# Replacements in a nanobody against bacterial ribosomal protein bL17

The target is the bacterial large ribosomal subunit protein bL17.

Target sequence: MRNRKLGRTADHRKALLRNMATSVIQYGQIETTEMKAKEVSAVVDSLVTLAKRGDLHARRQAAAYVRNIEVDENGTTALQKLFNEIGPEYADRTGGYTRVVKTRIRRGDAAPMAIVEFVK

Starting nanobody, numbered sequentially along the chain: QLQLVESGGGLVQAGGSLRLSCTASGSADIMGWFRQGPGKEREFVASIEWSSGSTYYADSVKGRFTISRDNAKNTLYLQMNSLKSEDTAVYYCAAGTRISRDFTEVHWGKGTRVTVSS

This is the structural model for those sequences.
Amino acid sequence: MRNRKLGRTADHRKALLRNMATSVIQYGQIETTEMKAKEVSAVVDSLVTLAKRGDLHARRQAAAYVRNIEVDENGTTALQKLFNEIGPEYADRTGGYTRVVKTRIRRGDAAPMAIVEFVK
Amino acid sequence: QLQLVESGGGLVQAGGSLRLSCTASGSADIMGWFRQGPGKEREFVASIEWSSGSTYYADSVKGRFTISRDNAKNTLYLQMNSLKSEDTAVYYCAAGTRISRDFTEVHWGKGTRVTVSS
């Protein structure tokens, strides 16, 4: 009988990537393992590309991924920040909207850590 | 919002020493120093896990720089010895506050400039 462990692991990783991408939009940067930071970087770059298009289709695609949370005291959502602030900020750049900066080795499991952040 | 205020930057001759300080407005799980040289990307310098005191250093500064903390004052230090011209950069204090077991929010100070003349 086949174990669906790999499918459930993929679902948990997808949910984690969505949470991390939303947090990068919210906070501008996060630290995580180097592998996760590289994955989140690719996801956030794709989301910024959608935000630069700015049309309804792009907004609906991003909305299916970005968590529906408020990111400031004015009730601005993460999706609104992505499309209204971040997208326009990168209008003149073609790709590479985030970068991964190596930091440290985490004690315990020796995981290499990194910060994923928006390129200024 | 966690506020980080750096001080101690300045002009120093190669071979000299300088001590940077960073005071945090609240608690953090990890704190560290990053630097950005002219025309370069920001790079990791050193970090310290706040509760355990475990330290980490970039290879380029190992043996020359010492990171330390004063828990009572919420203050992070970087003692920089045997300074070289390539250490010239804006030094940024950084603090990590854990959001979950999987990732940490990072806060930055505005930086303090260190210039090493030859």

All structures and binding effects described here are computed, and none has been measured.

## V106K

Once V106K is made, the predicted interaction with the target is severely undermined. The binder's V106, in CDR3, rests against the target's strand residues Q29, I30, E31 and I115, and its backbone hydrogen-bonds to Q29. The mutant cannot be placed reliably on the target. A long, charged lysine probably suits this partly nonpolar site poorly, even with E31 nearby. The starting design remains the current lead.

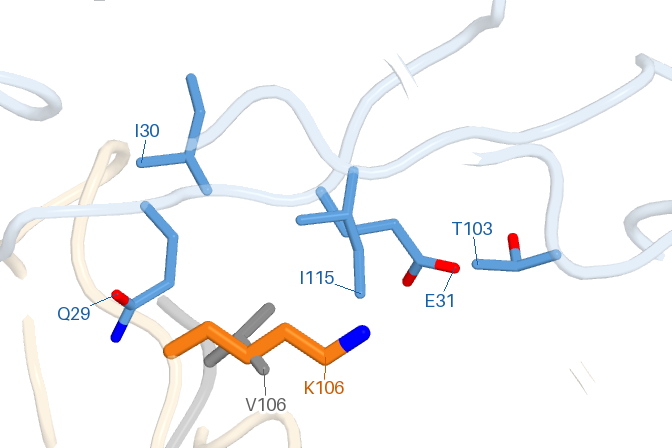
V106K laid onto the earlier design's pose, with the old side chain gray, the new one orange and target residues Q29, I30, E31, T103 and I115 blue. Only one of the repeated predictions is pictured each time, with dashes for its possible hydrogen bonds; the text follows the consensus of the predictions, so the two can differ.

## E49W

With E49W, the binder is predicted to hold the target far less firmly. E49, in CDR2, forms a salt bridge with the target's R104, and the mutant has no dependable binding position. Tryptophan removes the negative charge and adds bulk, either of which could explain the loss.

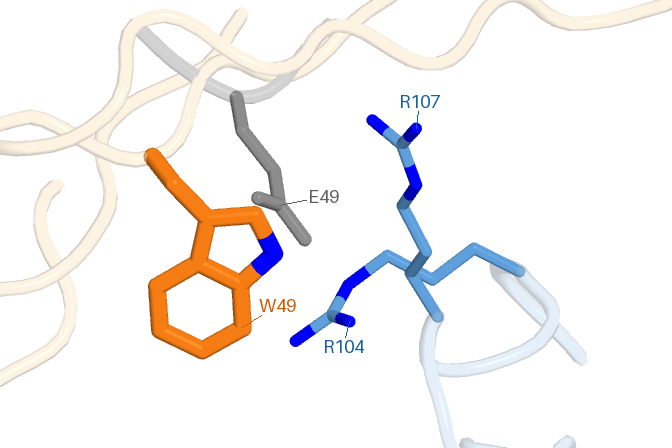
E49W beside target residues R104 and R107.

## I99S+F103N

For the I99S+F103N mutant, binding is expected to decrease sharply relative to the current lead. In CDR3, I99 touches the target's Y27, while F103 covers a largely helical patch made of target L16, N19, M20, S23 and I30. With smaller polar residues in their place, no convincing complex emerges. Lost hydrophobic contact is a likely cause, though the two replacements cannot be judged separately.

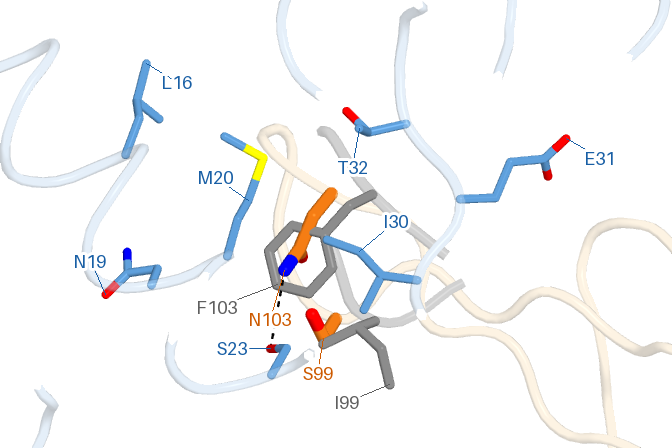
I99S+F103N with target residues including L16, N19, M20, S23 and I30.

## F103V

The predicted outcome of F103V is a much more stable complex. Valine keeps contact with target M20 and I30 but gives up L16, N19 and S23, and the binder's D102 also loses touch with L16. The side chain stays hydrophobic, but the shrinking contacts do not explain the gain. This mutant becomes the current lead.

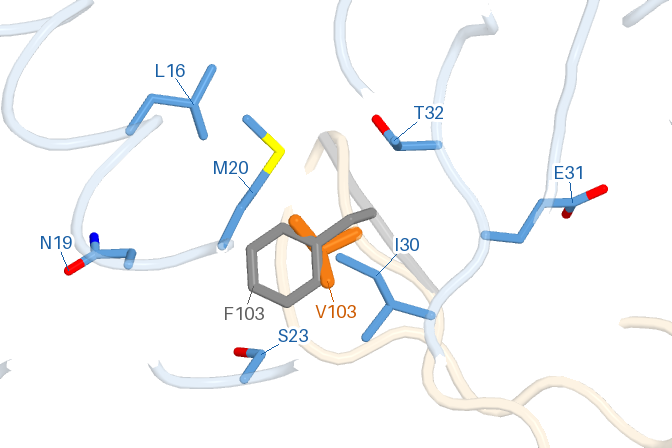
F103V with target residues including L16, N19, M20, S23 and I30.

## Y56I+D102L

For Y56I+D102L, binding is expected to fall steeply. The binder's Y56, at the edge of CDR2, lies against target R104 and I105. Its D102 makes a salt bridge with target K36 and a backbone hydrogen bond to T32. The mutant's placement is uncertain. Leucine cannot form the salt bridge and isoleucine lacks tyrosine's broad ring, so either replacement could be responsible.

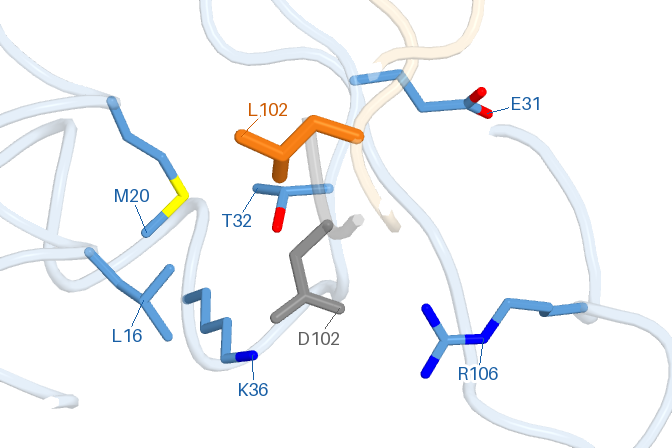
D102L with target residues including L16, T32 and K36.

## I30R

The I30R mutant is predicted to bind much less tightly than the current lead. The binder's I30, in CDR1, leans against target R104. Arginine keeps that contact and gains a salt bridge with target E31, but it also brings a positive charge close to R104. Repulsion plausibly outweighs the new attraction, so a salt bridge has to be judged together with its neighbors.

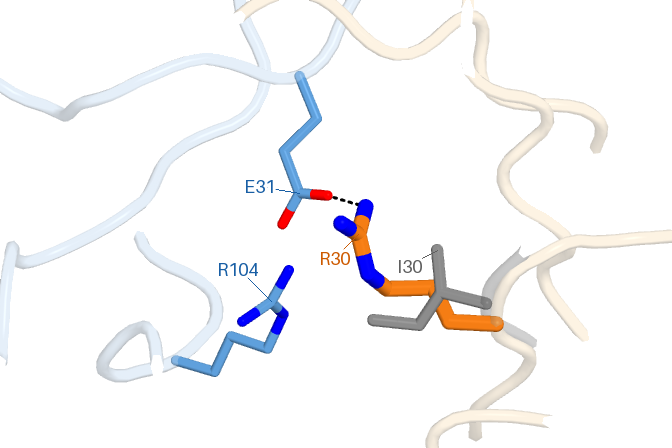
I30R with target residues E31 and R104.

## D102K

Once D102K is made, the modelled interaction is greatly weakened. Lysine keeps the backbone hydrogen bond to target T32 and reaches L16, but the salt bridge with K36 disappears. The binder's Y56 also loses contact with target I105. Reversing the charge that paired with K36 seems to cost more than the added contact returns.

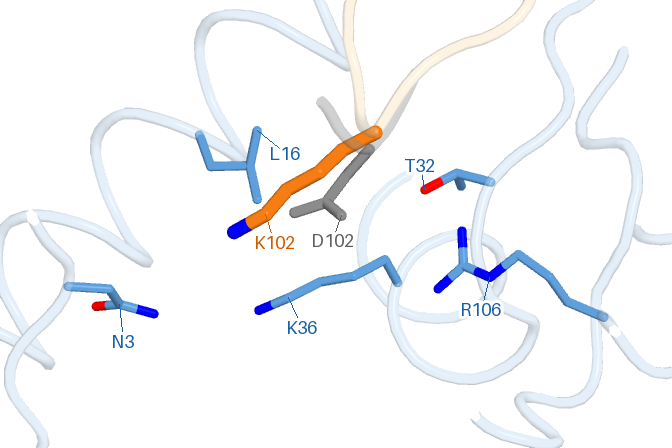
D102K with target residues including L16, T32 and K36.

## V103T+V106I

With V103T+V106I, the binder is predicted to hold the target about as firmly as before. Threonine retains target I30 but loses M20. Isoleucine keeps the backbone hydrogen bond and the contacts with target Q29, E31 and I115, but not I30, and the binder's W108 no longer rests on Q29. Both new residues are beta-branched like valine, which may be why the pair is tolerated. Neither is carried forward.

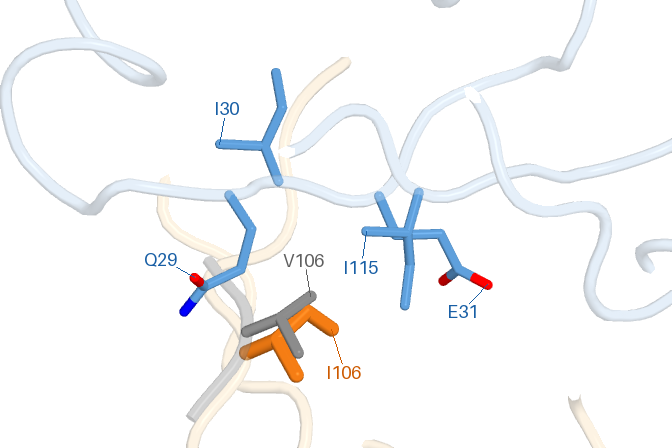
V106I with target residues Q29, I30, E31 and I115.

## I30S

In the I30S mutant, binding is expected to decrease relative to the current lead. Where isoleucine touches target R104, serine makes no lasting contact, and the binder's D102 regaining target L16 does not make up the difference. This position appears to need some nonpolar surface to set against the arginine.

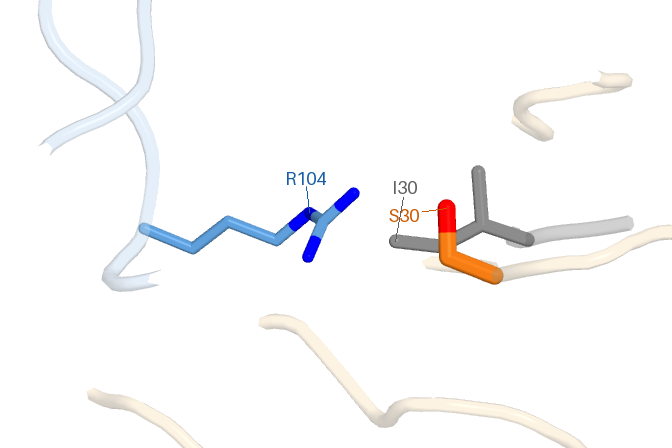
I30S beside target residue R104.

## V106H

The computed outcome of V106H is a complex of essentially unchanged stability. Histidine preserves the backbone hydrogen bond to target Q29 and touches E31 and I115, though it gives up valine's close fit against Q29 and I30. Unlike lysine, it can remain uncharged, which may explain why the site accepts it. The current lead keeps valine.

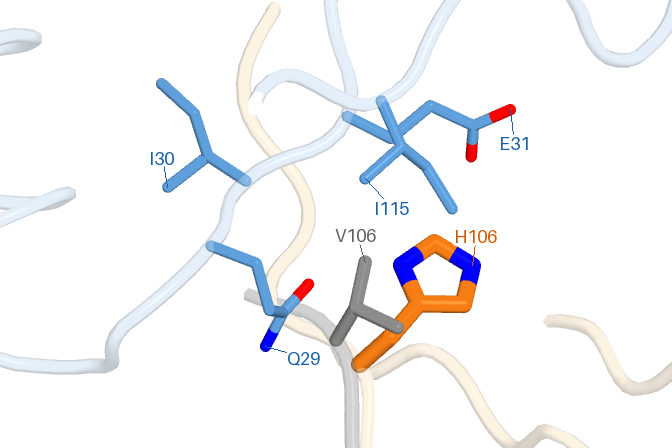
V106H with target residues Q29, I30, E31 and I115.

## E105R

For E105R, binding is expected to rise. Both glutamate and arginine at this CDR3 position lie against Y27, on a target helix. Elsewhere, the binder's V106 loses contact with target E31, and its W108 with target Q29. Arginine's flat, positive end may suit the aromatic ring better than a carboxylate does, although the contacts alone do not establish this. The current lead now carries F103V+E105R.

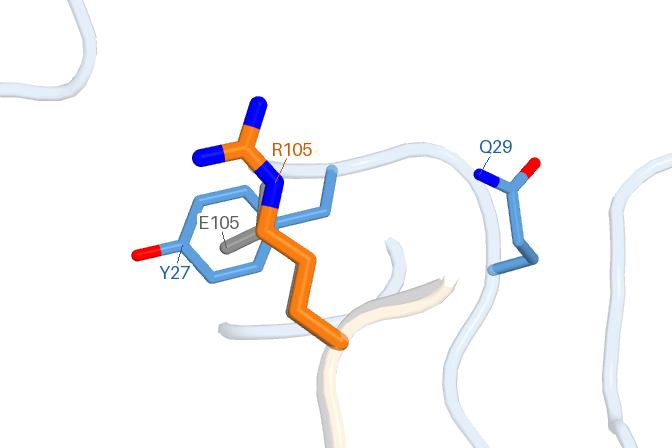
E105R with target residues Y27 and Q29.

## Y56M

The Y56M mutant is predicted to bind less tightly than the current lead. Methionine reaches the same target residues as tyrosine, R104 and I105, and the binder's V106 regains target E31, so no missing contact explains the decline. A rigid ring may simply fit this strand better than a flexible chain.

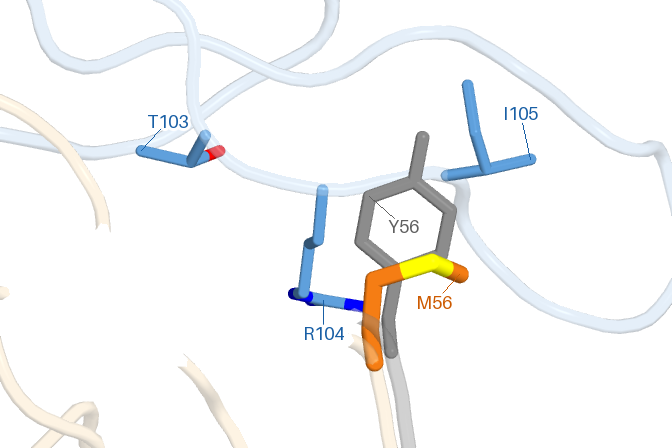
Y56M with target residues T103, R104 and I105.

## V103F

Once V103F is made, the predicted interaction stays about as strong as in the current lead. The restored phenylalanine again reaches target L16, N19 and S23, in addition to M20 and I30. Valine's large earlier advantage does not reappear with E105R present, which may reflect the changed background or variability in the predictions. In neither comparison does the wider contact bring a gain, and valine stays.

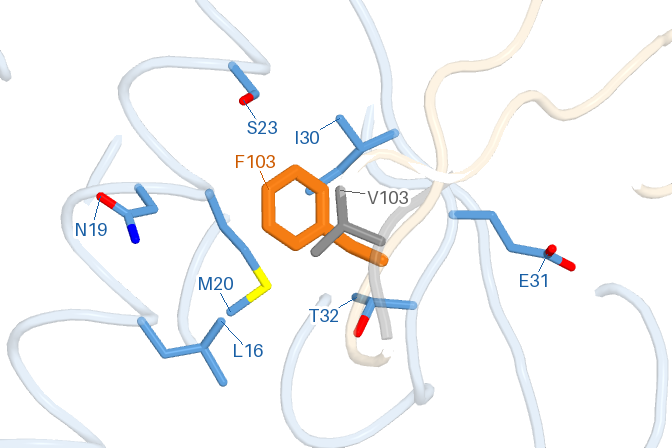
V103F with target residues including L16, N19, M20, S23 and I30.

## I30V+S100T

With I30V+S100T, the binder is predicted to hold the target more firmly. Valine maintains the contact with target R104, while neither serine nor threonine at binder position 100 touches the target consistently.

The contacts change elsewhere. The binder's S47 now meets R104, and its E49 lies against the target's loop residue R107 and hydrogen-bonds to that residue's backbone. Meanwhile, the binder's I99 leaves target Y27, and its V106 loses the backbone hydrogen bond to target Q29. A small shift in seating may favor the CDR2 side, but neither replacement can be credited alone. Both join the current lead.

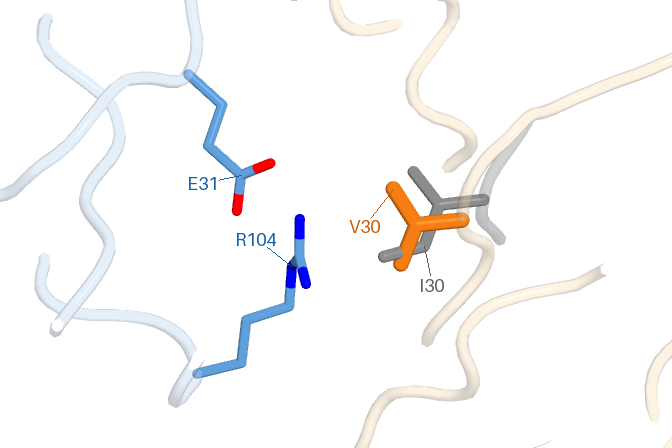
I30V with target residues E31 and R104.

## D102M

In the D102M mutant, binding is expected to drop far below that of the current lead. Methionine keeps the backbone hydrogen bond to target T32 but loses the K36 salt bridge and the L16 contact that aspartate makes in this lead. The binder's V30 and S47 part from target R104, its R98 brings a like charge near that residue, and its E49 loses the hydrogen bond to target R107. Taken with D102K, this suggests that the negative charge itself matters, since a neutral residue also fares badly.

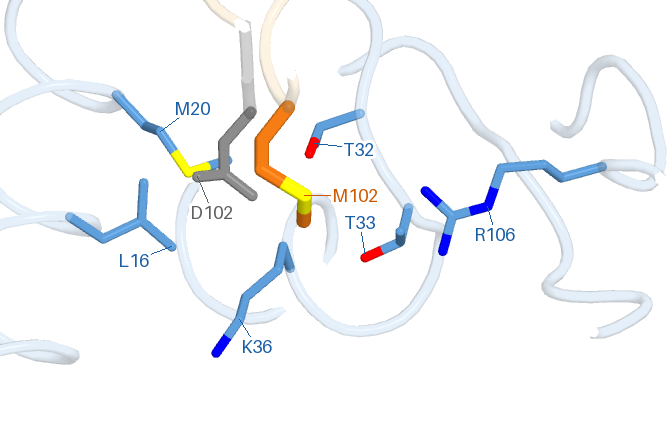
D102M with target residues including L16, T32 and K36.

## S54R+Y56R

The predicted outcome of S54R+Y56R is a strongly destabilized complex. The binder's S54 sits against target R107, whereas arginine there only grazes I105, R106 and R107. At binder position 56, arginine keeps target R104 and trades I105 for T103, hydrogen-bonding to its backbone.

The binder's V106 recovers its hydrogen bond to target Q29, but F44 and S47 lose target R104, and E49 loses its hydrogen bond to target R107. Adding positive charges beside this arginine-rich stretch is probably unfavorable, though each replacement's share is unknown.

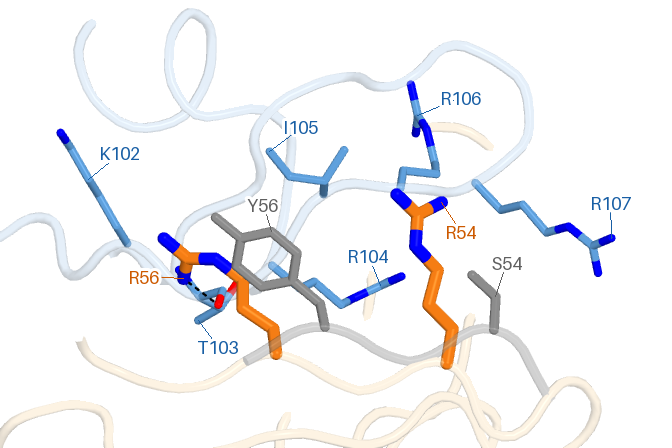
S54R+Y56R with target residues K102 through R107.

## R105Y

For R105Y, binding is expected to fall substantially. Tyrosine still touches target Y27, and the binder's V106 regains its backbone hydrogen bond to target Q29. However, the binder loses the contacts of S54 with target R107 and of V106 with target I30, along with the hydrogen bond from W108 to Q29. Glutamate, arginine and tyrosine all reach Y27, so arginine's advantage may come from its charge or from its effect on how the binder sits.

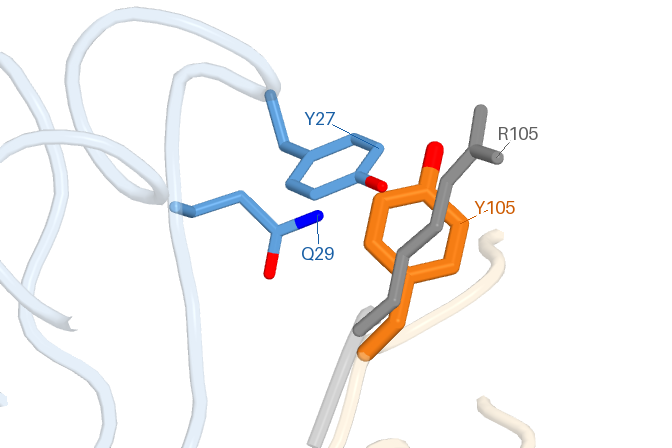
R105Y with target residues Y27 and Q29.

## The final design: I30V+S100T+F103V+E105R

The best design overall carries I30V+S100T+F103V+E105R. It is predicted to bind far better than the starting nanobody, and its interface is modelled with confidence.

Final sequence: QLQLVESGGGLVQAGGSLRLSCTASGSADVMGWFRQGPGKEREFVASIEWSSGSTYYADSVKGRFTISRDNAKNTLYLQMNSLKSEDTAVYYCAAGTRITRDVTRVHWGKGTRVTVSS

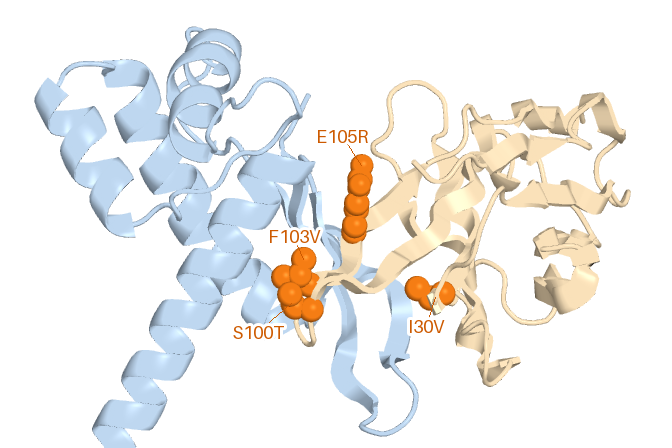
The whole final complex, with the target pale blue, the binder pale orange and the side chains of I30V+S100T+F103V+E105R as orange spheres.

## What bL17 wants from a binder

The predictions favor acidic side chains facing the target's basic ones. The binder's D102 pairs with target K36 and its E49 with target R104, and every mutant lacking either is predicted to bind much more weakly. Along the target's stretch from R104 to R107, they favor a compact nonpolar residue at binder position 30 and tyrosine at 56. Valine at 30 is supported only in combination with threonine at 100.

In CDR3, the predictions favor arginine at 105 against target Y27, and valine at 103 against target M20 and I30, with phenylalanine comparable once R105 is present. Binder position 106 accepts valine or histidine, and isoleucine when paired with threonine at 103. The modelled interface also rests on binder residues that no mutant tests: T104 bonds backbone to backbone with target E31, E41 pairs with target R99, and the aromatic F34, F44 and W108 cover the target's strands.

The changes to avoid, according to these predictions, are removing the acids at binder positions 49 and 102, placing arginine at 30 or at 54 and 56 together, and introducing serine at 30, methionine at 56, tyrosine at 105 or lysine at 106. Making 99 and 103 both small and polar is also disfavored.